Side-chain substitutions in an antibody Fv directed at a Thermus DUF7718 protein

The site on this DUF7718 domain-containing protein from Thermus mixes charged side chains with aromatic and aliphatic ones across helices, strands and loops. A binder must cover the nonpolar surface without stripping water from charges that it cannot pair. Here the binder is an antibody Fv. All structures are computed, and every effect on binding is a prediction drawn from the modelled interface rather than a measurement.

Target sequence: MKGFDREEYLEEYGPVRLRTTFYRRGTRMGDWGVQLEWEDPEEGWVWVARYDSAGGKPHRDRNRIAQHEALPLPPDPAEALKAAQEDLRAHLEEYIEAYRAAKAQGRQGW

Starting Fv: VH: EVQLVQSGAEVKKPGESLKISCKGSGYTFIYRAIGWVRQMPGKGLEWMGMILPGNGKTYYSEKFKVQVTISADKSISTAYLQWSSLKASDTAMYYCARGADINPGAYAYWGQGTLVTVSS VL: DIVMTQTPLSLSVTPGQPASISCRSSQSVADKMFTSQLHWYLQKPGQSPQLLIYEASNRASGVPDRFSGSGSGTDFTLKISRVEAEDVGVYYCMQTLKLRFTFGQGTKVEIK

A model of the two together, with the target as the first chain:
């Protein structure tokens, strides 16, 4: 994004981590993403779930399960990113178990 | 329901070793950090350090960095705080704590505390 | 380390009256998303600490609405609109922006 700086940081919990990215110009936030990653014993680090604000309509993807899920998030980008982080942090176990179940059923990732 | 259950009170002499425990239940132990907090008699709370049990990574307050060892045994969902040689000044209540689901720095879950008394 | 300074260190309150506790940090505790990594705890007599407020202003689950937090940057306030007997104890602020995490010294609240 022209005129915006890209920020990225990683929040680790051992075999689980949360990757946050966003673009910022001063106090104004542009596009953002937050991604829950898990260290799969067979495949190494994989993404399990993510929120992405691209196109101005935030959505959730759940790897091997569903793409472009529309979810009610606050209209302000900073508040939306925070809500997305809170959802992924609060439901780490559920997200990872859903991924593992989908993988065991032979569903392909993207 | 998330619970942190600590080992019982200890009465020790200076120079003895000690390992106290904090068992987590009601959540996936290896997905959440465990912090340790000291409270000396009549004093405030002091953050000692924390561990990420999934990979064993530890972080220490500078004050406690060489005085204690923080460890975990993920097979039994237990974190530990350990001294190789106790001093009378180690007399305190020790708490383990885990962050809220939505903010890992906001300690929402606390153990009941382990009172350690070190006297000659 | 970020030093957290609480004032007052002790206060006595007539039941039903308001109370206010200040917490100041030696440097900003706002993260890159402008969230204050500043939390408040109450330790009632003989109990483990309990989380009251996270991120400066959000009440933890089950905390009565007479507790409110405010502030940003380096200057934070916990208010109790009407102090009740069950609110007696020691209140602590804590920053978690930077390792190593730090607590304030505590503020003892008593009933007159």
């Amino acid at each position: 994004m022209k005129g915006f700086d890209r920020e990225e940081y990683l929040e680790e919990y051992g075999p689980v981590r949360l990757r946050t990215t966003f673009y910022r110009r001063g106090t104004r936030m542009g596009d953002w993403g937050v991604q829950l990653e898990w260290e799969d014993p067979e495949e190494g680090w994989v993404w399990v779930a993510r929120y992405d604000s691209a196109g101005g309509k935030p959505h959730r993807d759940r790897n091997r399960i569903a793409q472009h899920e529309a979810l009610p998030l606050p209209p302000d980008p900073a508040e939306a990113l925070k809500a997305a982080q809170e959802d992924l942090r609060a439901h780490l176990e559920e997200y990872i178990e859903a991924y593992r179940a989908a993988k065991a059923q032979g569903r392909q990732g993207w | 329901e998330v619970q942190l259950v600590q080992s019982g009170a200890e009465v020790k002499k200076p120079g003895e070793s000690l390992k106290i425990s904090c068992k987590g239940s009601g959540y996936t132990f290896i997905y959440r950090a465990i912090g340790w907090v000291r409270q000396m008699p009549g004093k405030g709370l002091e953050w000692m350090g924390m561990i990420l049990p999934g990979n064993g990574k530890t972080y220490y307050s500078e004050k406690f960095k060489v005085q204690v060892t923080i460890s975990a045994d993920k097979s039994i969902s237990t974190a530990y705080l350990q001294w190789s040689s106790l001093k009378a000044s180690d007399t305190a209540m020790y708490y383990c704590a885990r962050g809220a689901d939505i903010n890992p720095g906001a300690y929402a879950y606390w153990g009941q505390g382990t009172l350690v008394t070190v006297s000659s | 380390d970020i030093v957290m300074t609480q004032t007052p260190l002790s206060l006595s309150v007539t039941p039903g009256q308001p109370a206010s506790i200040s917490c100041r940090s030696s440097q900003s505790v706002a993260d890159k998303m402008f969230t204050s990594q500043l939390h408040w705890y109450l330790q009632k007599p003989g109990q483990s600490p309990q989380l009251l407020i996270y991120e400066a202003s959000n009440r933890a689950s089950g905390v009565p609405d007479r507790f409110s937090g405010s502030g940003s940057g380096t200057d934070f306030t916990l208010k109790i609109s009407r102090v009740e007997a069950e609110d007696v104890g020691v209140y602590y602020c804590m920053q978690t922006l930077k390792l190593r995490f730090t607590f304030g010294q505590g503020t003892k609240v008593e009933i007159k």

Numbering runs sequentially along each chain, not by an antibody scheme. Binder residues are marked heavy or light, and unmarked residues belong to the target. Each step makes one substitution in the incumbent, the best design so far.

1. Light p.Met33Leu, in CDR-L1, is predicted to outperform the starting design and is carried forward. Methionine lies against Phe22, Leu81, Lys82 and Gln85, whereas leucine keeps only the two hydrophobic partners, Phe22 and Leu81. A branched, less flexible side chain may fit this nonpolar patch at a lower cost in conformational freedom.

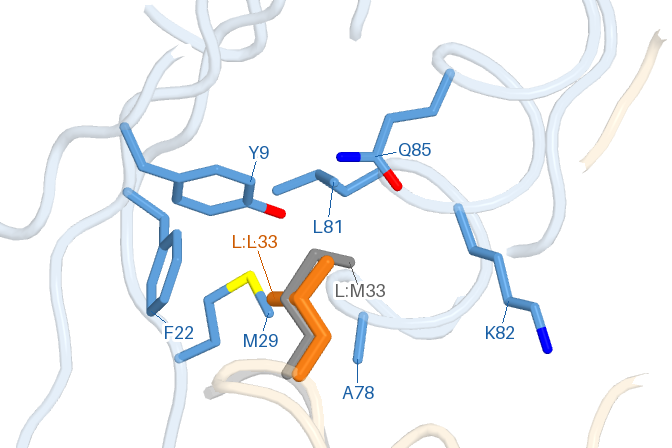
Light p.Met33Leu, with the old side chain gray, the new one orange, and target residues including Phe22, Leu81, Lys82 and Gln85 blue. Here and below, any dashes link polar atoms that lie close in one sampled model; the text goes by what most predictions agree on, which may be fewer bonds.

2. If heavy p.Arg32His is introduced into CDR-H1, binding is expected to weaken greatly. Arginine hydrogen-bonds to the Arg89 backbone, rests on Leu92 and forms a salt bridge with Glu93. Histidine, shorter and mostly neutral, probably cannot do all three, although the variant cannot be placed reliably on the target. The incumbent stands.

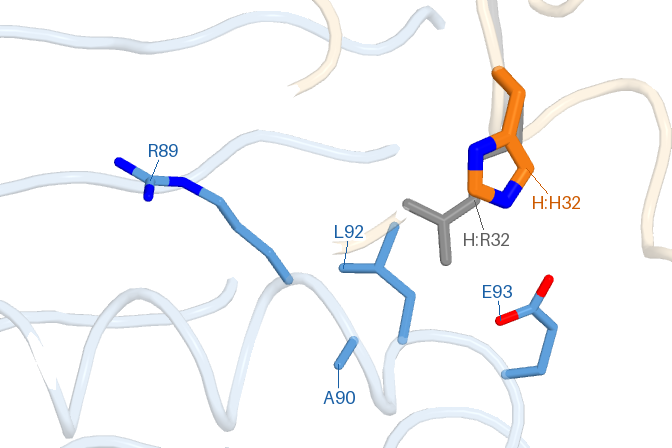
Heavy p.Arg32His, laid onto the earlier design's pose, beside Arg89, Leu92 and Glu93.

3. With light p.Phe34Trp in CDR-L1, the target is predicted to be engaged better, and the variant becomes the incumbent. Phenylalanine only grazes Arg24, while tryptophan meets the loop residue Thr27. Elsewhere, heavy Leu52 gains contact with Gly14. The larger ring plausibly closes a gap that phenylalanine leaves open.

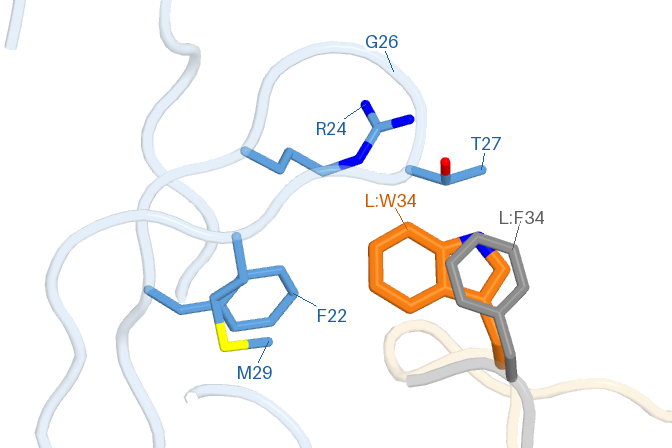
Light p.Phe34Trp near Phe22, Arg24 and Thr27.

4. Heavy p.Pro104Trp, in CDR-H3, probably leaves modelled binding about as tight, so proline stays. Proline touches Tyr13, and tryptophan adds Glu11, Arg89 and Leu92. Other contacts form, including a backbone hydrogen bond between heavy Asp101 and Ala90, but heavy Leu52 leaves Gly14 and heavy Lys57 loses its salt bridge to Glu12. Gains and losses may cancel.

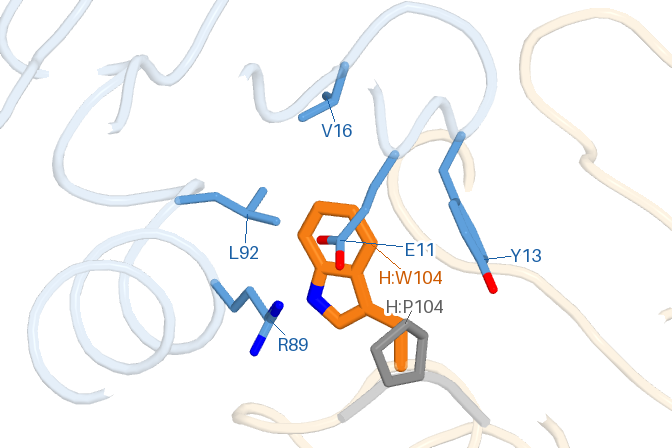
Heavy p.Pro104Trp among Glu11, Tyr13, Arg89 and Leu92.

5. Heavy p.Asp101Ile, in CDR-H3, makes predicted binding much weaker and is dropped. Aspartate sits against Ala90, whereas isoleucine meets Arg89. Neighbouring heavy Ile102 trades Glu86 for Tyr13, and the heavy Lys57 salt bridge is lost. A bulkier, nonpolar residue here seems to disturb how the loop sits on the target helix.

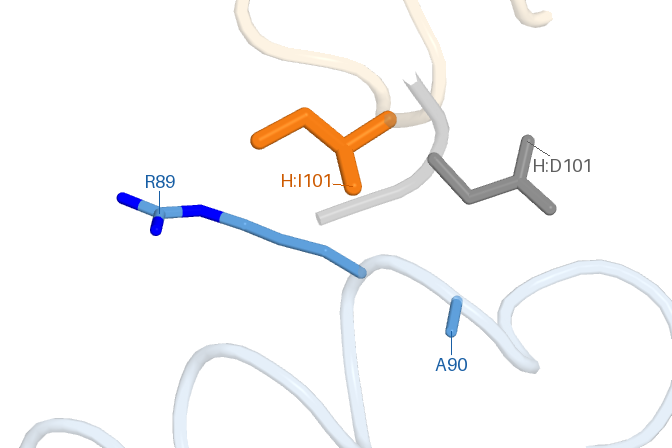
Heavy p.Asp101Ile beside Arg89 and Ala90.

6. Light p.Thr35Glu, in CDR-L1, is computed to fall far below the incumbent and is discarded. Threonine makes only glancing contact with Lys82. Glutamate could in principle pair with that lysine, but the variant yields no trustworthy model of the complex, so contacts cannot explain the loss.

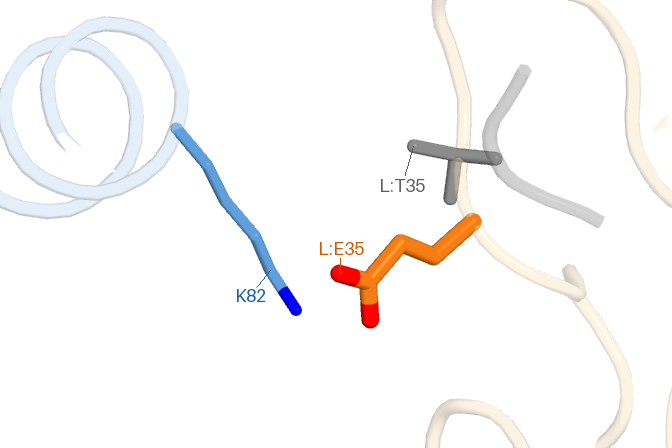
Light p.Thr35Glu with Lys82.

7. If heavy p.Leu52Phe enters CDR-H2, binding is predicted to weaken, so leucine remains. Leucine lies over Glu12 and Gly14, while phenylalanine meets Tyr13 instead, suggesting a poorer fit to this target loop. The heavy Lys57 salt bridge also breaks, though step 4 loses it without a net penalty.

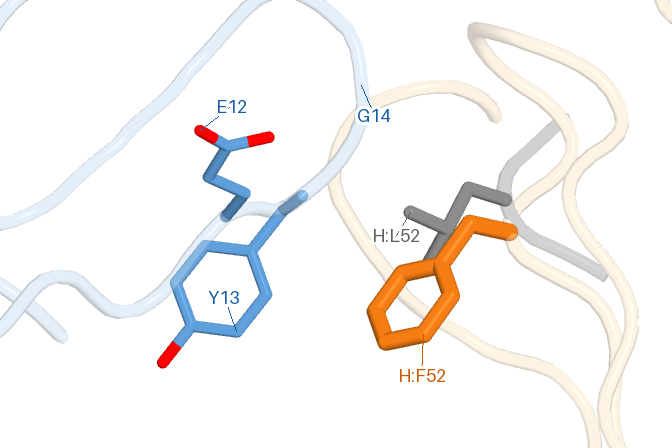
Heavy p.Leu52Phe beside Glu12, Tyr13 and Gly14.

8. With heavy p.Gly54Asn in CDR-H2, modelled engagement is far worse, and the incumbent holds. Glycine scarcely reaches Pro15, whereas asparagine rests against it, and heavy Lys57 again parts from Glu12. These contacts hardly account for so large a loss. The binder loop may need the compactness or backbone freedom of glycine.

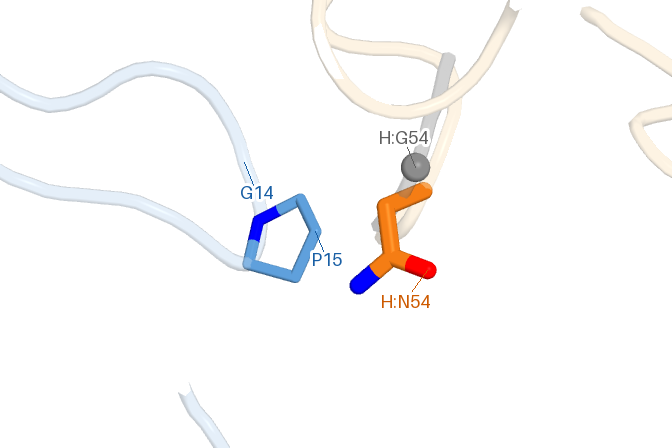
Heavy p.Gly54Asn near Gly14 and Pro15.

9. Heavy p.Thr28Lys, in CDR-H1, is expected to leave binding about as tight and is not retained. Threonine both touches Glu93 and hydrogen-bonds to it. Lysine keeps the contact but loses the bond, and forms no salt bridge. Either the bond matters little or diffuse charge attraction compensates.

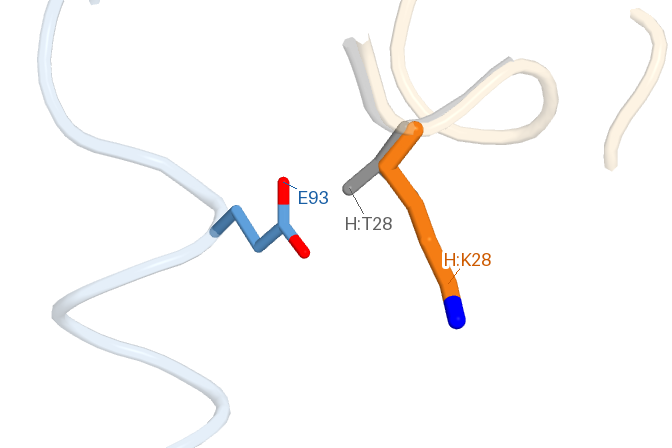
Heavy p.Thr28Lys beside Glu93.

10. Heavy p.Tyr31Leu, in CDR-H1, makes no appreciable difference to predicted binding, and tyrosine stays. Both side chains contact Pro15, Val16 and Glu93, with leucine exchanging Ile96 for Leu92. This largely nonpolar patch appears to accept either aliphatic or aromatic cover.

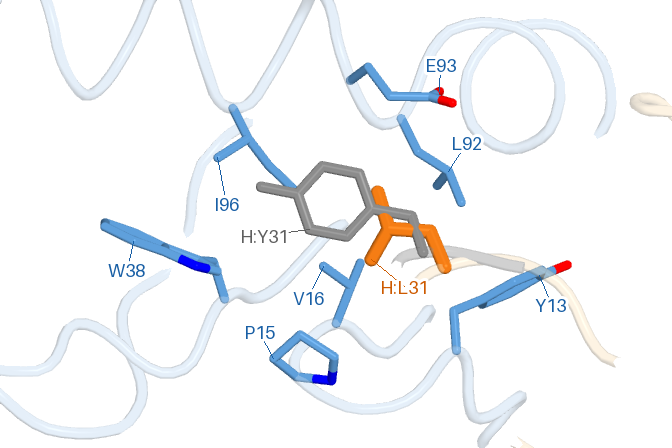
Heavy p.Tyr31Leu among Pro15, Val16, Leu92, Glu93 and Ile96.

11. Heavy p.Arg32His, assessed now in the current incumbent, is predicted to underperform it severely and is dropped. Histidine hydrogen-bonds to Glu93, but lacks arginine's bond to the Arg89 backbone and its contact with Leu92. A polar link to Glu93 apparently cannot replace what the longer side chain supplies.

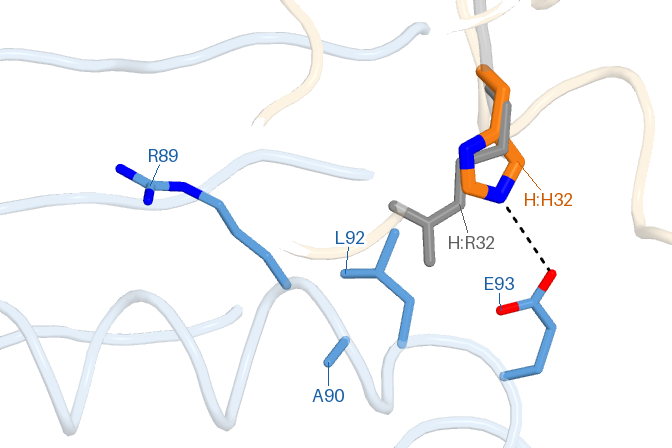
Heavy p.Arg32His with Arg89, Ala90, Leu92 and Glu93.

12. If heavy p.Arg32Gly is introduced, computed binding weakens sharply, and arginine is kept. Glycine has no side chain to reach the Arg89 backbone or Leu92, and the variant's placement is uncertain. Together with the histidine results, this points to lost arginine interactions more than to crowding by a replacement.

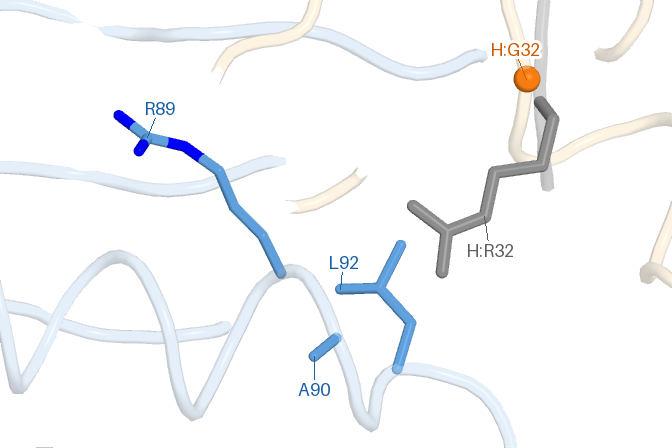
Heavy p.Arg32Gly with Arg89, Ala90 and Leu92.

13. With light p.Lys32Tyr in CDR-L1, predicted engagement improves, giving a new incumbent. Lysine touches Tyr9. Tyrosine lies against both Tyr9 and Phe22, hydrogen-bonds to Gln85, and bonds through its backbone to Arg24. Nearby, light Leu33 gives up Phe22 and joins light Thr35 against Lys82. A ring tipped with a hydroxyl plausibly suits an aromatic patch with a polar rim.

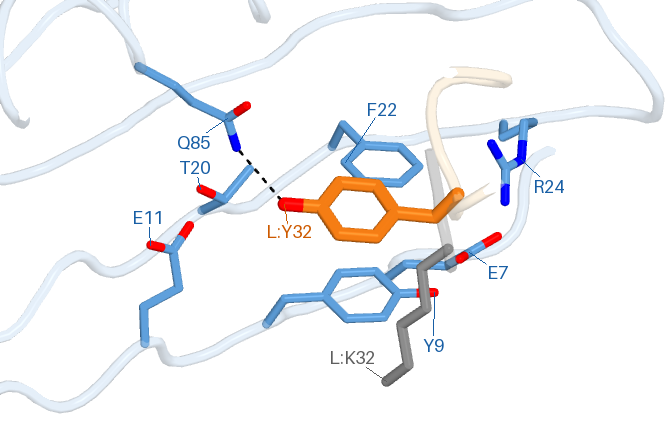
Light p.Lys32Tyr among Tyr9, Phe22, Arg24 and Gln85.

14. Heavy p.Asn55Tyr, in CDR-H2, probably leaves computed affinity about level and is not adopted. Asparagine hydrogen-bonds to Glu12 and touches Gly14. Tyrosine covers Gly14 and Pro15 and bonds to Glu39 instead. Swapping one carboxylate partner for another seems an even trade.

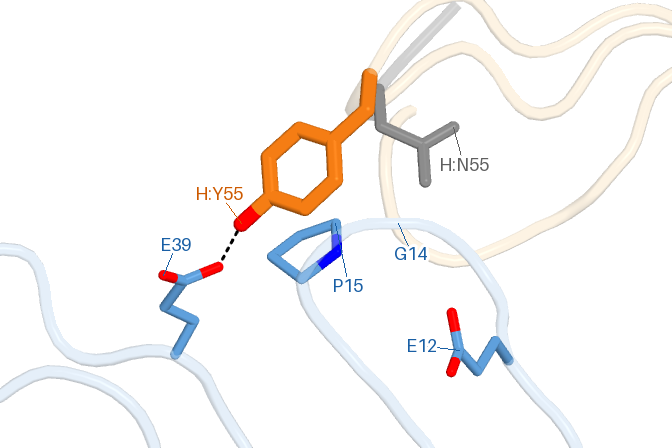
Heavy p.Asn55Tyr near Glu12, Gly14, Pro15 and Glu39.

15. Heavy p.Asp101Trp makes predicted binding far weaker, so aspartate remains. Tryptophan abandons Ala90 for a broad surface comprising Glu11, Tyr13, Val16, Arg17, Leu18, Arg89 and Leu92. Meanwhile heavy Ile30 loses Pro15, and heavy Asn55 loses Glu12 and Gly14. As with isoleucine, added bulk or the missing carboxylate may unsettle the surrounding interface.

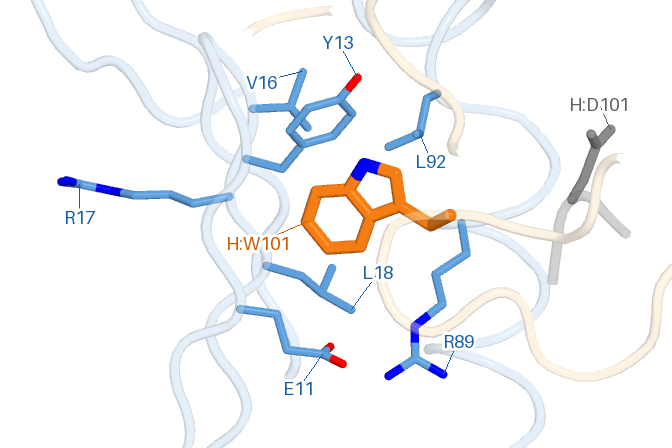
Heavy p.Asp101Trp, with the old binder laid onto the new pose, among Glu11, Tyr13, Val16, Arg89 and Leu92.

16. Heavy p.Asn55His is predicted to perform like the incumbent, which is retained. Histidine keeps Gly14, adds Pro15 and moves the hydrogen bond from Glu12 to Glu39, just as tyrosine does. The position appears to tolerate hydrogen-bonding side chains of different sizes.

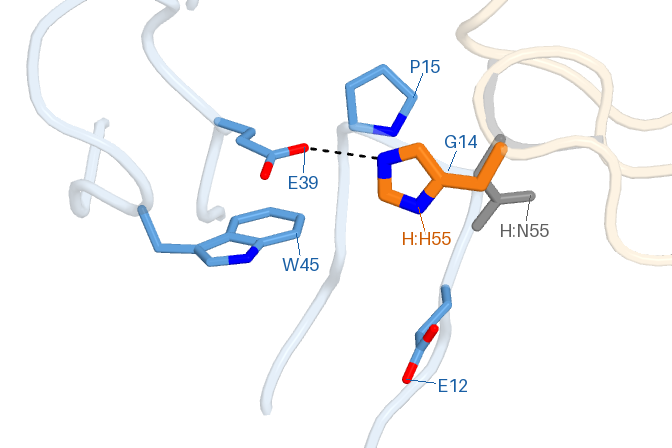
Heavy p.Asn55His near Glu12, Gly14, Pro15 and Glu39.

The best design overall carries light p.Lys32Tyr, p.Met33Leu and p.Phe34Trp. It is predicted to bind far better than the starting Fv, and its interface is modelled with confidence.

Final Fv: VH: EVQLVQSGAEVKKPGESLKISCKGSGYTFIYRAIGWVRQMPGKGLEWMGMILPGNGKTYYSEKFKVQVTISADKSISTAYLQWSSLKASDTAMYYCARGADINPGAYAYWGQGTLVTVSS VL: DIVMTQTPLSLSVTPGQPASISCRSSQSVADYLWTSQLHWYLQKPGQSPQLLIYEASNRASGVPDRFSGSGSGTDFTLKISRVEAEDVGVYYCMQTLKLRFTFGQGTKVEIK

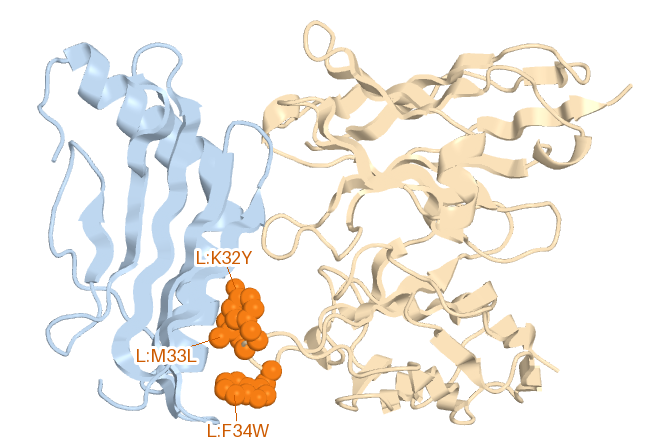
The whole final complex, with the target pale blue, the binder pale orange and side chains that differ from the start as orange spheres.

In the light chain, the predictions favor tyrosine at 32 against Tyr9, Phe22 and Gln85, and leucine at 33 against Leu81. They also favor tryptophan at light 34, although its Thr27 contact does not persist in the final model. In the heavy chain, they favor arginine at 32 to span the Arg89 backbone, Leu92 and Glu93, aspartate at 101 beside Ala90, and leucine at 52 with glycine at 54 facing the stretch from Glu12 to Pro15.

Heavy positions 28, 31, 55 and 104 accept the alternatives tried without predicted gain. The predictions disfavor shortening heavy Arg32, enlarging heavy Leu52 or heavy Gly54, and placing hydrophobic bulk at heavy 101 or glutamate at light 35. Extra contact alone is a poor guide at this site, where the favored side chains match the local chemistry and leave the heavy-chain anchors in place.